Biochemist: The target is a pseudouridine synthase RsuA/RluA-like domain-containing protein from Mesangiospermae.

Target sequence: MLQRKEFSEERKISKFYRALVTGILDDDEVVVTQPIGLVHYPGVAEGLYAACSSGKPAMSKVCVLERLAHQNHTLVQVEIHSGRPHQIRIHLAYIGHPLVDLEQAMLHQHILRQHR

Starting nanobody, numbered sequentially along the chain: QVQLVESGGGSVQAGGSLRLSCAASGNISSIKAMGWFRQGPGKEREGVASILLEFGSTYYTDSVKGRFTISQDNAKNTIYLQMNSLKPEDTAMYFCAGLTSNYVSLLKPSGYDYWGRGTQVTVSS

Structural biologist: Every structure and binding effect discussed here is a computer prediction, not a laboratory measurement.

Biochemist: What does the binder mutation L106I do in CDR3?

Structural biologist: L106 rests against the target's strand residues E29 and V31. The modelled interaction is essentially unchanged, so the starting design remains the current lead. Isoleucine keeps V31 but loses E29, while binder N77 and Y103 pick up target L2 and Y94, respectively.

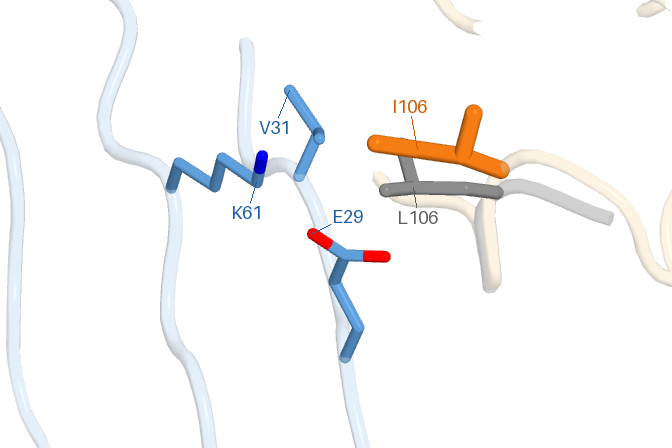
L106I near target E29, V31 and K61, with the old side chain gray, the new one orange and target residues blue. These views use one predicted model apiece and draw its polar contacts as dashes; the description keeps to bonds found in a majority of the models.

Biochemist: And Y59E, in CDR2?

Structural biologist: Y59 lies against target V31 and K61. The mutation is computed to be neutral and is set aside. Glutamate gives up those contacts and sits near the like-charged target E29, which suggests this position contributes little.

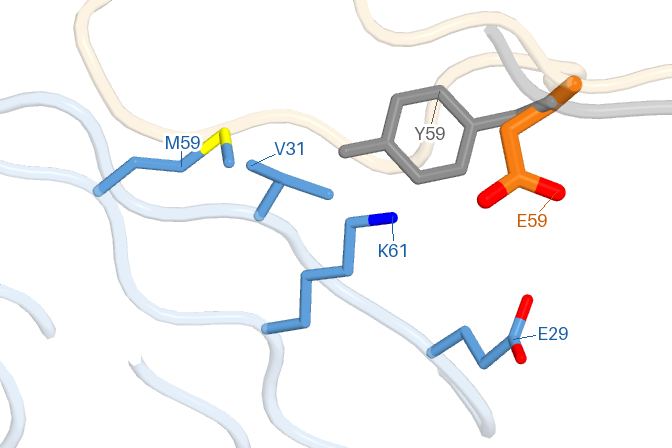
Y59E with target E29, V31, M59 and K61.

Biochemist: What about S105V, in CDR3?

Structural biologist: S105 touches D27 in a target loop. There is a large predicted gain, and this variant becomes the current lead. Valine still touches D27, binder Y103 gains a hydrogen bond to D27, and binder N102 loses a backbone hydrogen bond to target T33, though their backbone-to-backbone pairing survives. Valine favors extended backbones, so it may steady CDR3 alongside the target strand.

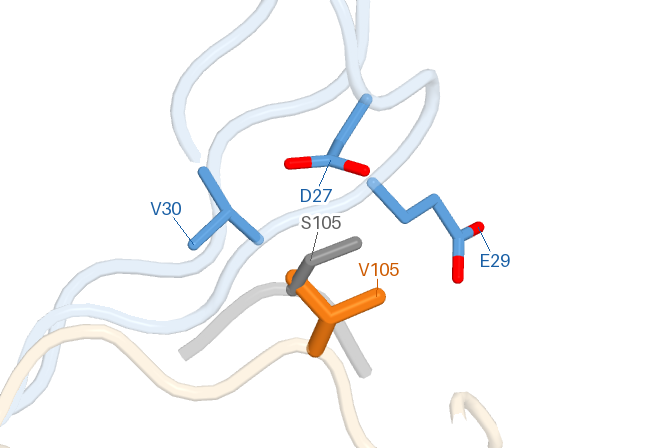
S105V with target D27, E29 and V30.

Biochemist: How does F55Y fare?

Structural biologist: F55, in CDR2, nestles among target loop residues T33, P57, A58 and M59. Adding the hydroxyl is predicted to destabilize the complex greatly, so phenylalanine stays. Tyrosine trades packing against A58 for a hydrogen bond to its backbone and keeps the other contacts. That bond may not repay the cost of stripping water from the hydroxyl.

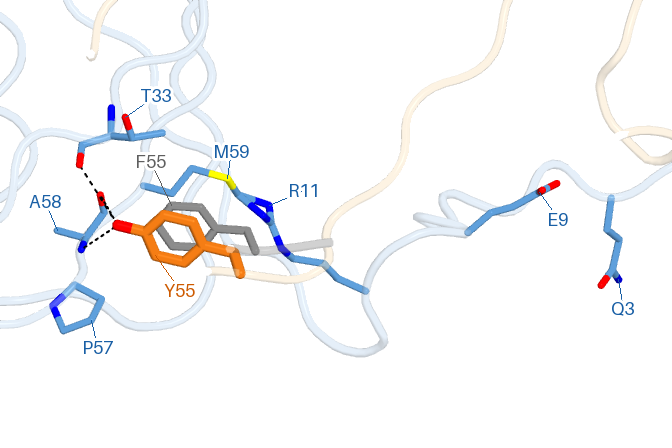
F55Y amid target residues including T33, P57, A58 and M59.

Biochemist: What happens with V104W?

Structural biologist: V104, in CDR3, touches target V31 and forms a backbone-to-backbone hydrogen bond with it. This variant is expected to be a much weaker binder and is dropped. Tryptophan keeps those contacts and binder L106 reaches target E29, but Y103 loses its bond to target D27. The bulky ring probably displaces its neighbors.

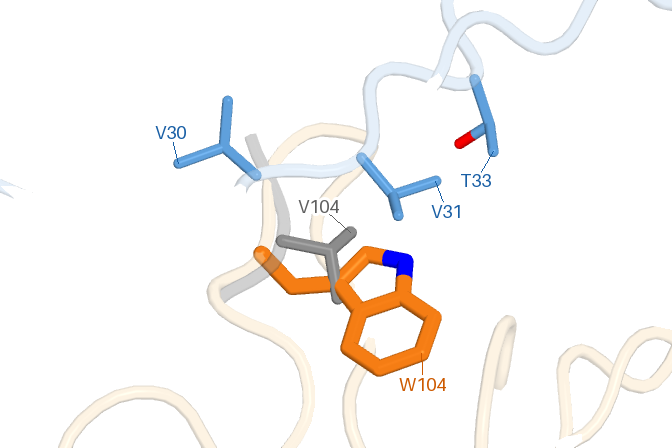
V104W with target V30, V31 and T33.

Biochemist: And V104I?

Structural biologist: Again the starting point is valine paired with target V31. The modelled interaction gets stronger, and V104I joins S105V in the current lead. The contacts are the same, so they don't explain it; perhaps the extra carbon fills space while preserving valine's branched shape.

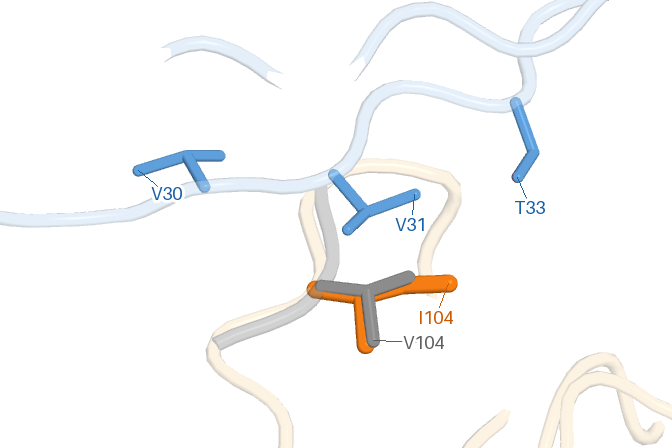
V104I beside target V30, V31 and T33.

Biochemist: What does Y59F do?

Structural biologist: In the current lead, Y59 only grazes target V31, M59 and K61. No real change is predicted, and tyrosine stays. Phenylalanine brushes V31 and K61, again suggesting a peripheral position.

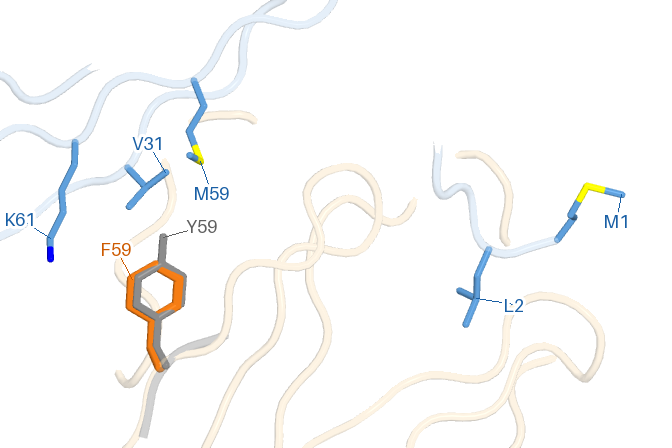
Y59F with target residues including V31, M59 and K61.

Biochemist: How about L106P?

Structural biologist: L106 now leans on target V31. Proline is computed to be favorable and enters the current lead. It also leans on V31, so the contacts offer no explanation. Since isoleucine makes no difference here, proline's restriction of the backbone may be what helps, holding CDR3 in a suitable shape.

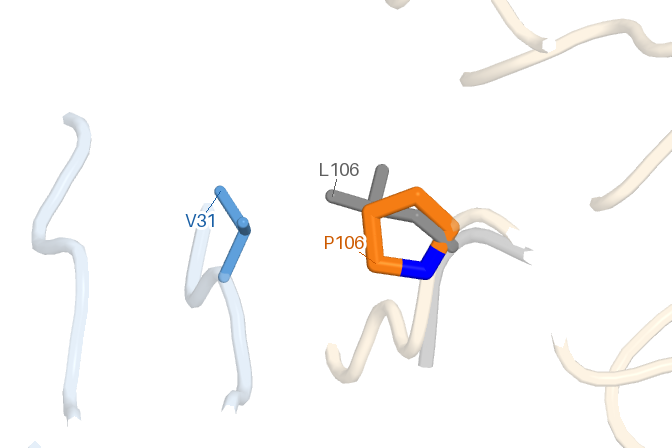
L106P beside target V31.

Biochemist: And S57T, in CDR2?

Structural biologist: S57 makes only glancing contact with target M59. Predicted binding stays level, so the mutation is not kept. Threonine skims M59 and K61, probably too lightly for its added methyl group to matter.

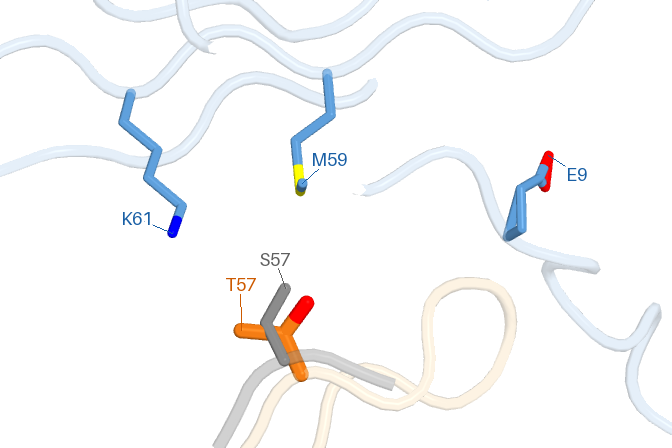
S57T with target E9, M59 and K61.

Biochemist: What comes of I104F?

Structural biologist: I104 pairs with the backbone of target V31, and now sits against both V31 and T33. The predicted loss is large, and isoleucine stays. Phenylalanine holds V31 but loses T33, and Y103's bond to target D27 disappears, although binder L52 gains contact with target M59. As with tryptophan, an aromatic ring seems too bulky here.

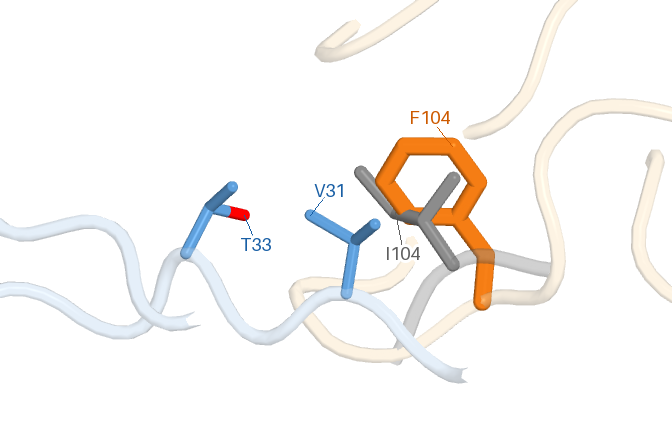
I104F with target V31 and T33.

Biochemist: What about M34T, in CDR1?

Structural biologist: M34 just brushes target L2. The modelled interaction is about as strong as before, and the current lead stands. Threonine has no lasting target contact, while binder Y59 settles against target V31. The touch on L2 appears dispensable.

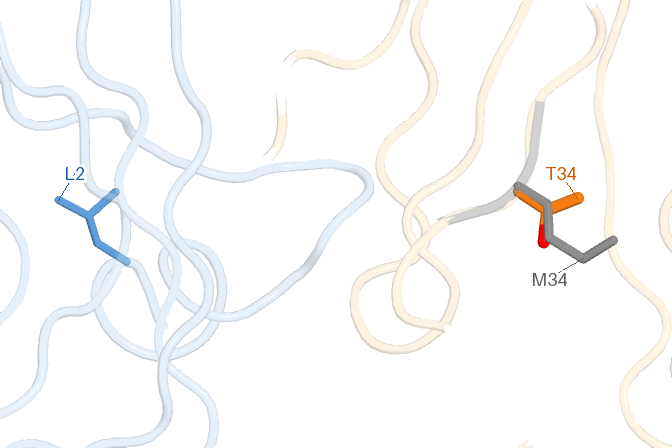
M34T near target L2.

Biochemist: And I28T, in the same loop?

Structural biologist: I28 lightly touches target M1 and L2. This brings neither a predicted gain nor a loss, and is not carried forward. Threonine makes no persistent contact, so the original ones probably add little.

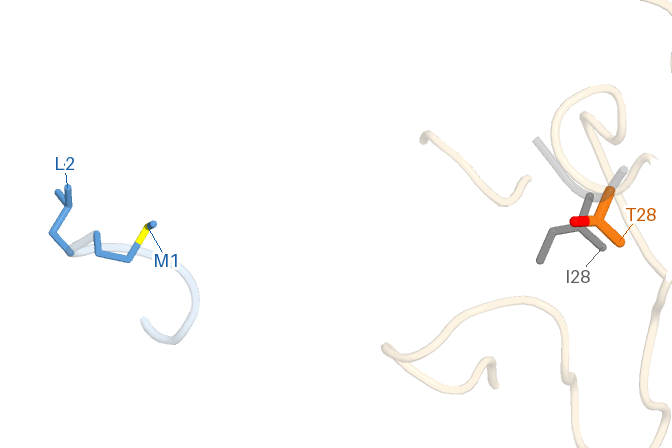
I28T near target M1 and L2.

Biochemist: How does I104D fare?

Structural biologist: I104 has its backbone bond to target V31 and its packing against V31 and T33. Aspartate is computed to be unfavorable and is rejected. The backbone bond survives, but the packing goes, as does Y103's bond to target D27. Binder N102 gains a backbone hydrogen bond to T33, and P106 reaches target E29. A charged group probably suits the nonpolar surface of V31 poorly.

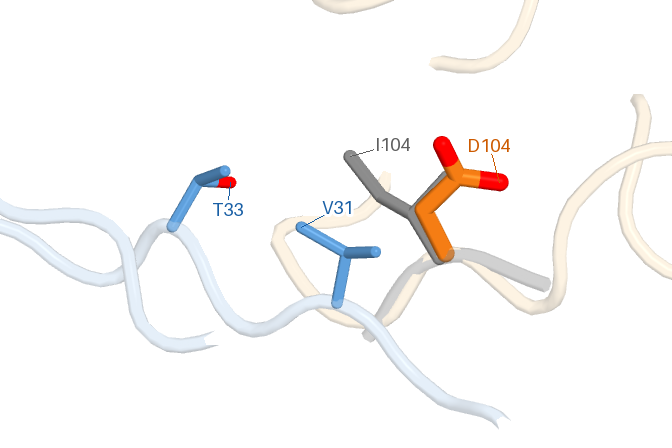
I104D with target V31 and T33.

Biochemist: What does Y103R do?

Structural biologist: Y103, in CDR3, hydrogen-bonds to target D27 and lies against V30 and the helix residue I95. The variant is expected to bind about equally well, so tyrosine remains. Arginine forms a salt bridge with D27 and keeps V30 and I95, while binder I104 loses target T33. Its long aliphatic stem and polar tip plausibly do both of tyrosine's jobs.

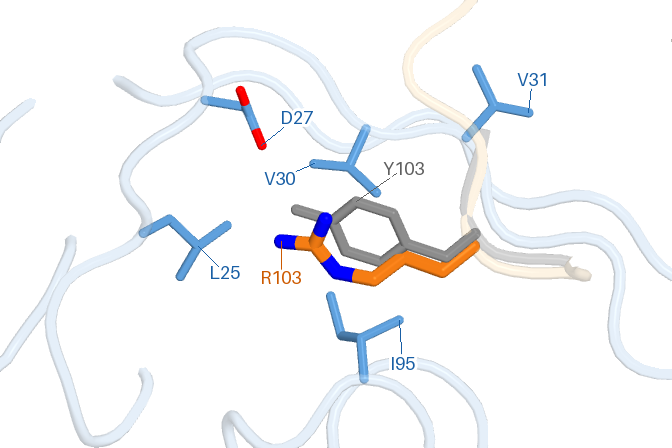
Y103R with target L25, D27, V30, V31 and I95.

Biochemist: And its neighbor, N102L?

Structural biologist: N102 pairs with the backbone of target T33, also hydrogen-bonds to T33 and Q34, and touches both along with Y94. The modelled interaction gets weaker, so asparagine stays. Leucine preserves the backbone pairing and the packing, but its side chain cannot hydrogen-bond, which likely accounts for the loss.

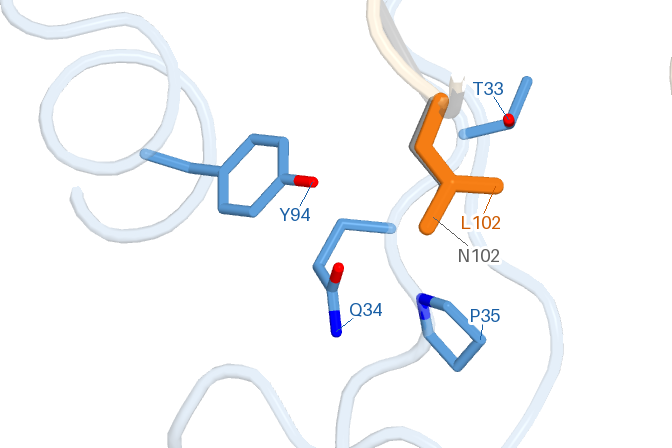
N102L with target T33, Q34, P35 and Y94.

Biochemist: What about G56L?

Structural biologist: G56, in CDR2, has no consistent contact with the target. The computed effect is neutral, and glycine is retained. Leucine finds no steady partner either, so its added surface apparently goes unused.

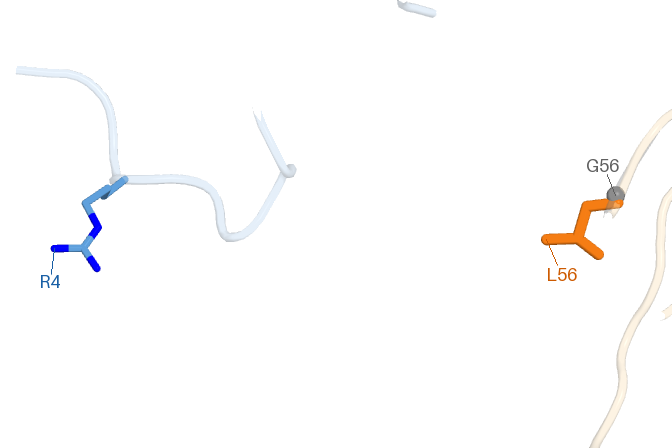
G56L with target R4.

Biochemist: And I28V?

Structural biologist: I28 has only its faint contacts with target M1 and L2. Predicted binding is much the same, and the current lead is unchanged. Valine grazes just M1, fitting the picture from threonine that little depends on this side chain.

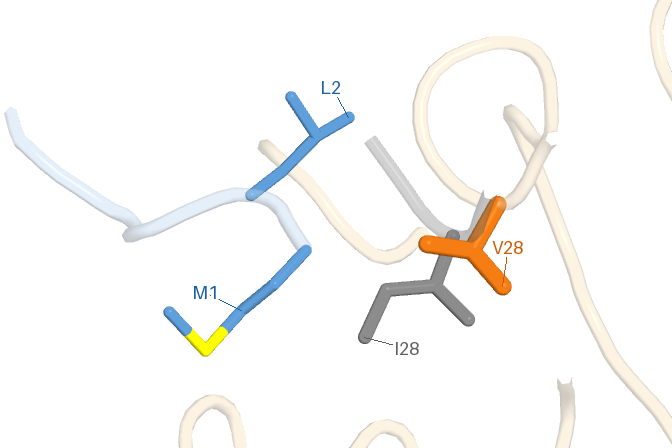
I28V near target M1 and L2.

Biochemist: Which design comes out best overall?

Structural biologist: The one carrying V104I+S105V+L106P, which is expected to be a much stronger binder than the starting nanobody and has a confidently predicted interface.

Its sequence is: QVQLVESGGGSVQAGGSLRLSCAASGNISSIKAMGWFRQGPGKEREGVASILLEFGSTYYTDSVKGRFTISQDNAKNTIYLQMNSLKPEDTAMYFCAGLTSNYIVPLKPSGYDYWGRGTQVTVSS

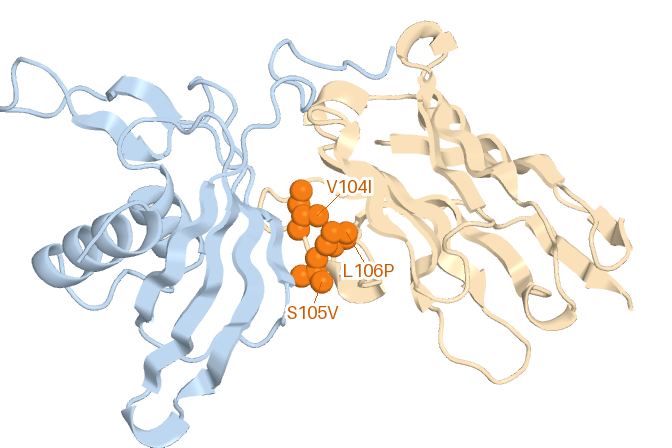
The whole final complex, with the target pale blue, the binder pale orange and the side chains of V104I+S105V+L106P as orange spheres.

Biochemist: So what does this target want from a binder?

Structural biologist: The predictions favor a CDR3 lying along the target from D27 to Q34, with the backbones of binder N102 and I104 bonded to target T33 and V31. On the binder, they favor a hydrogen-bonding side chain at 102, and at 103 one that covers target V30 and I95 while reaching D27, as tyrosine and arginine both do. Position 104 suits a branched aliphatic residue, with isoleucine ahead of valine. Valine at 105 and proline at 106 are preferred, possibly because they shape the loop. In CDR2, phenylalanine at 55 suits the patch around target P57, A58 and M59.

Binder K108 also forms a salt bridge with target D27, E54 touches target P57, and framework N74 and N77 bond to the backbone of target L2, though no variant tests their importance. The mutations tried at binder 28, 34, 56, 57 and 59 make little predicted difference. The predictions argue against aromatic bulk or a negative charge at 104, a hydroxyl on the ring at 55, and giving up the side-chain hydrogen bonds at 102.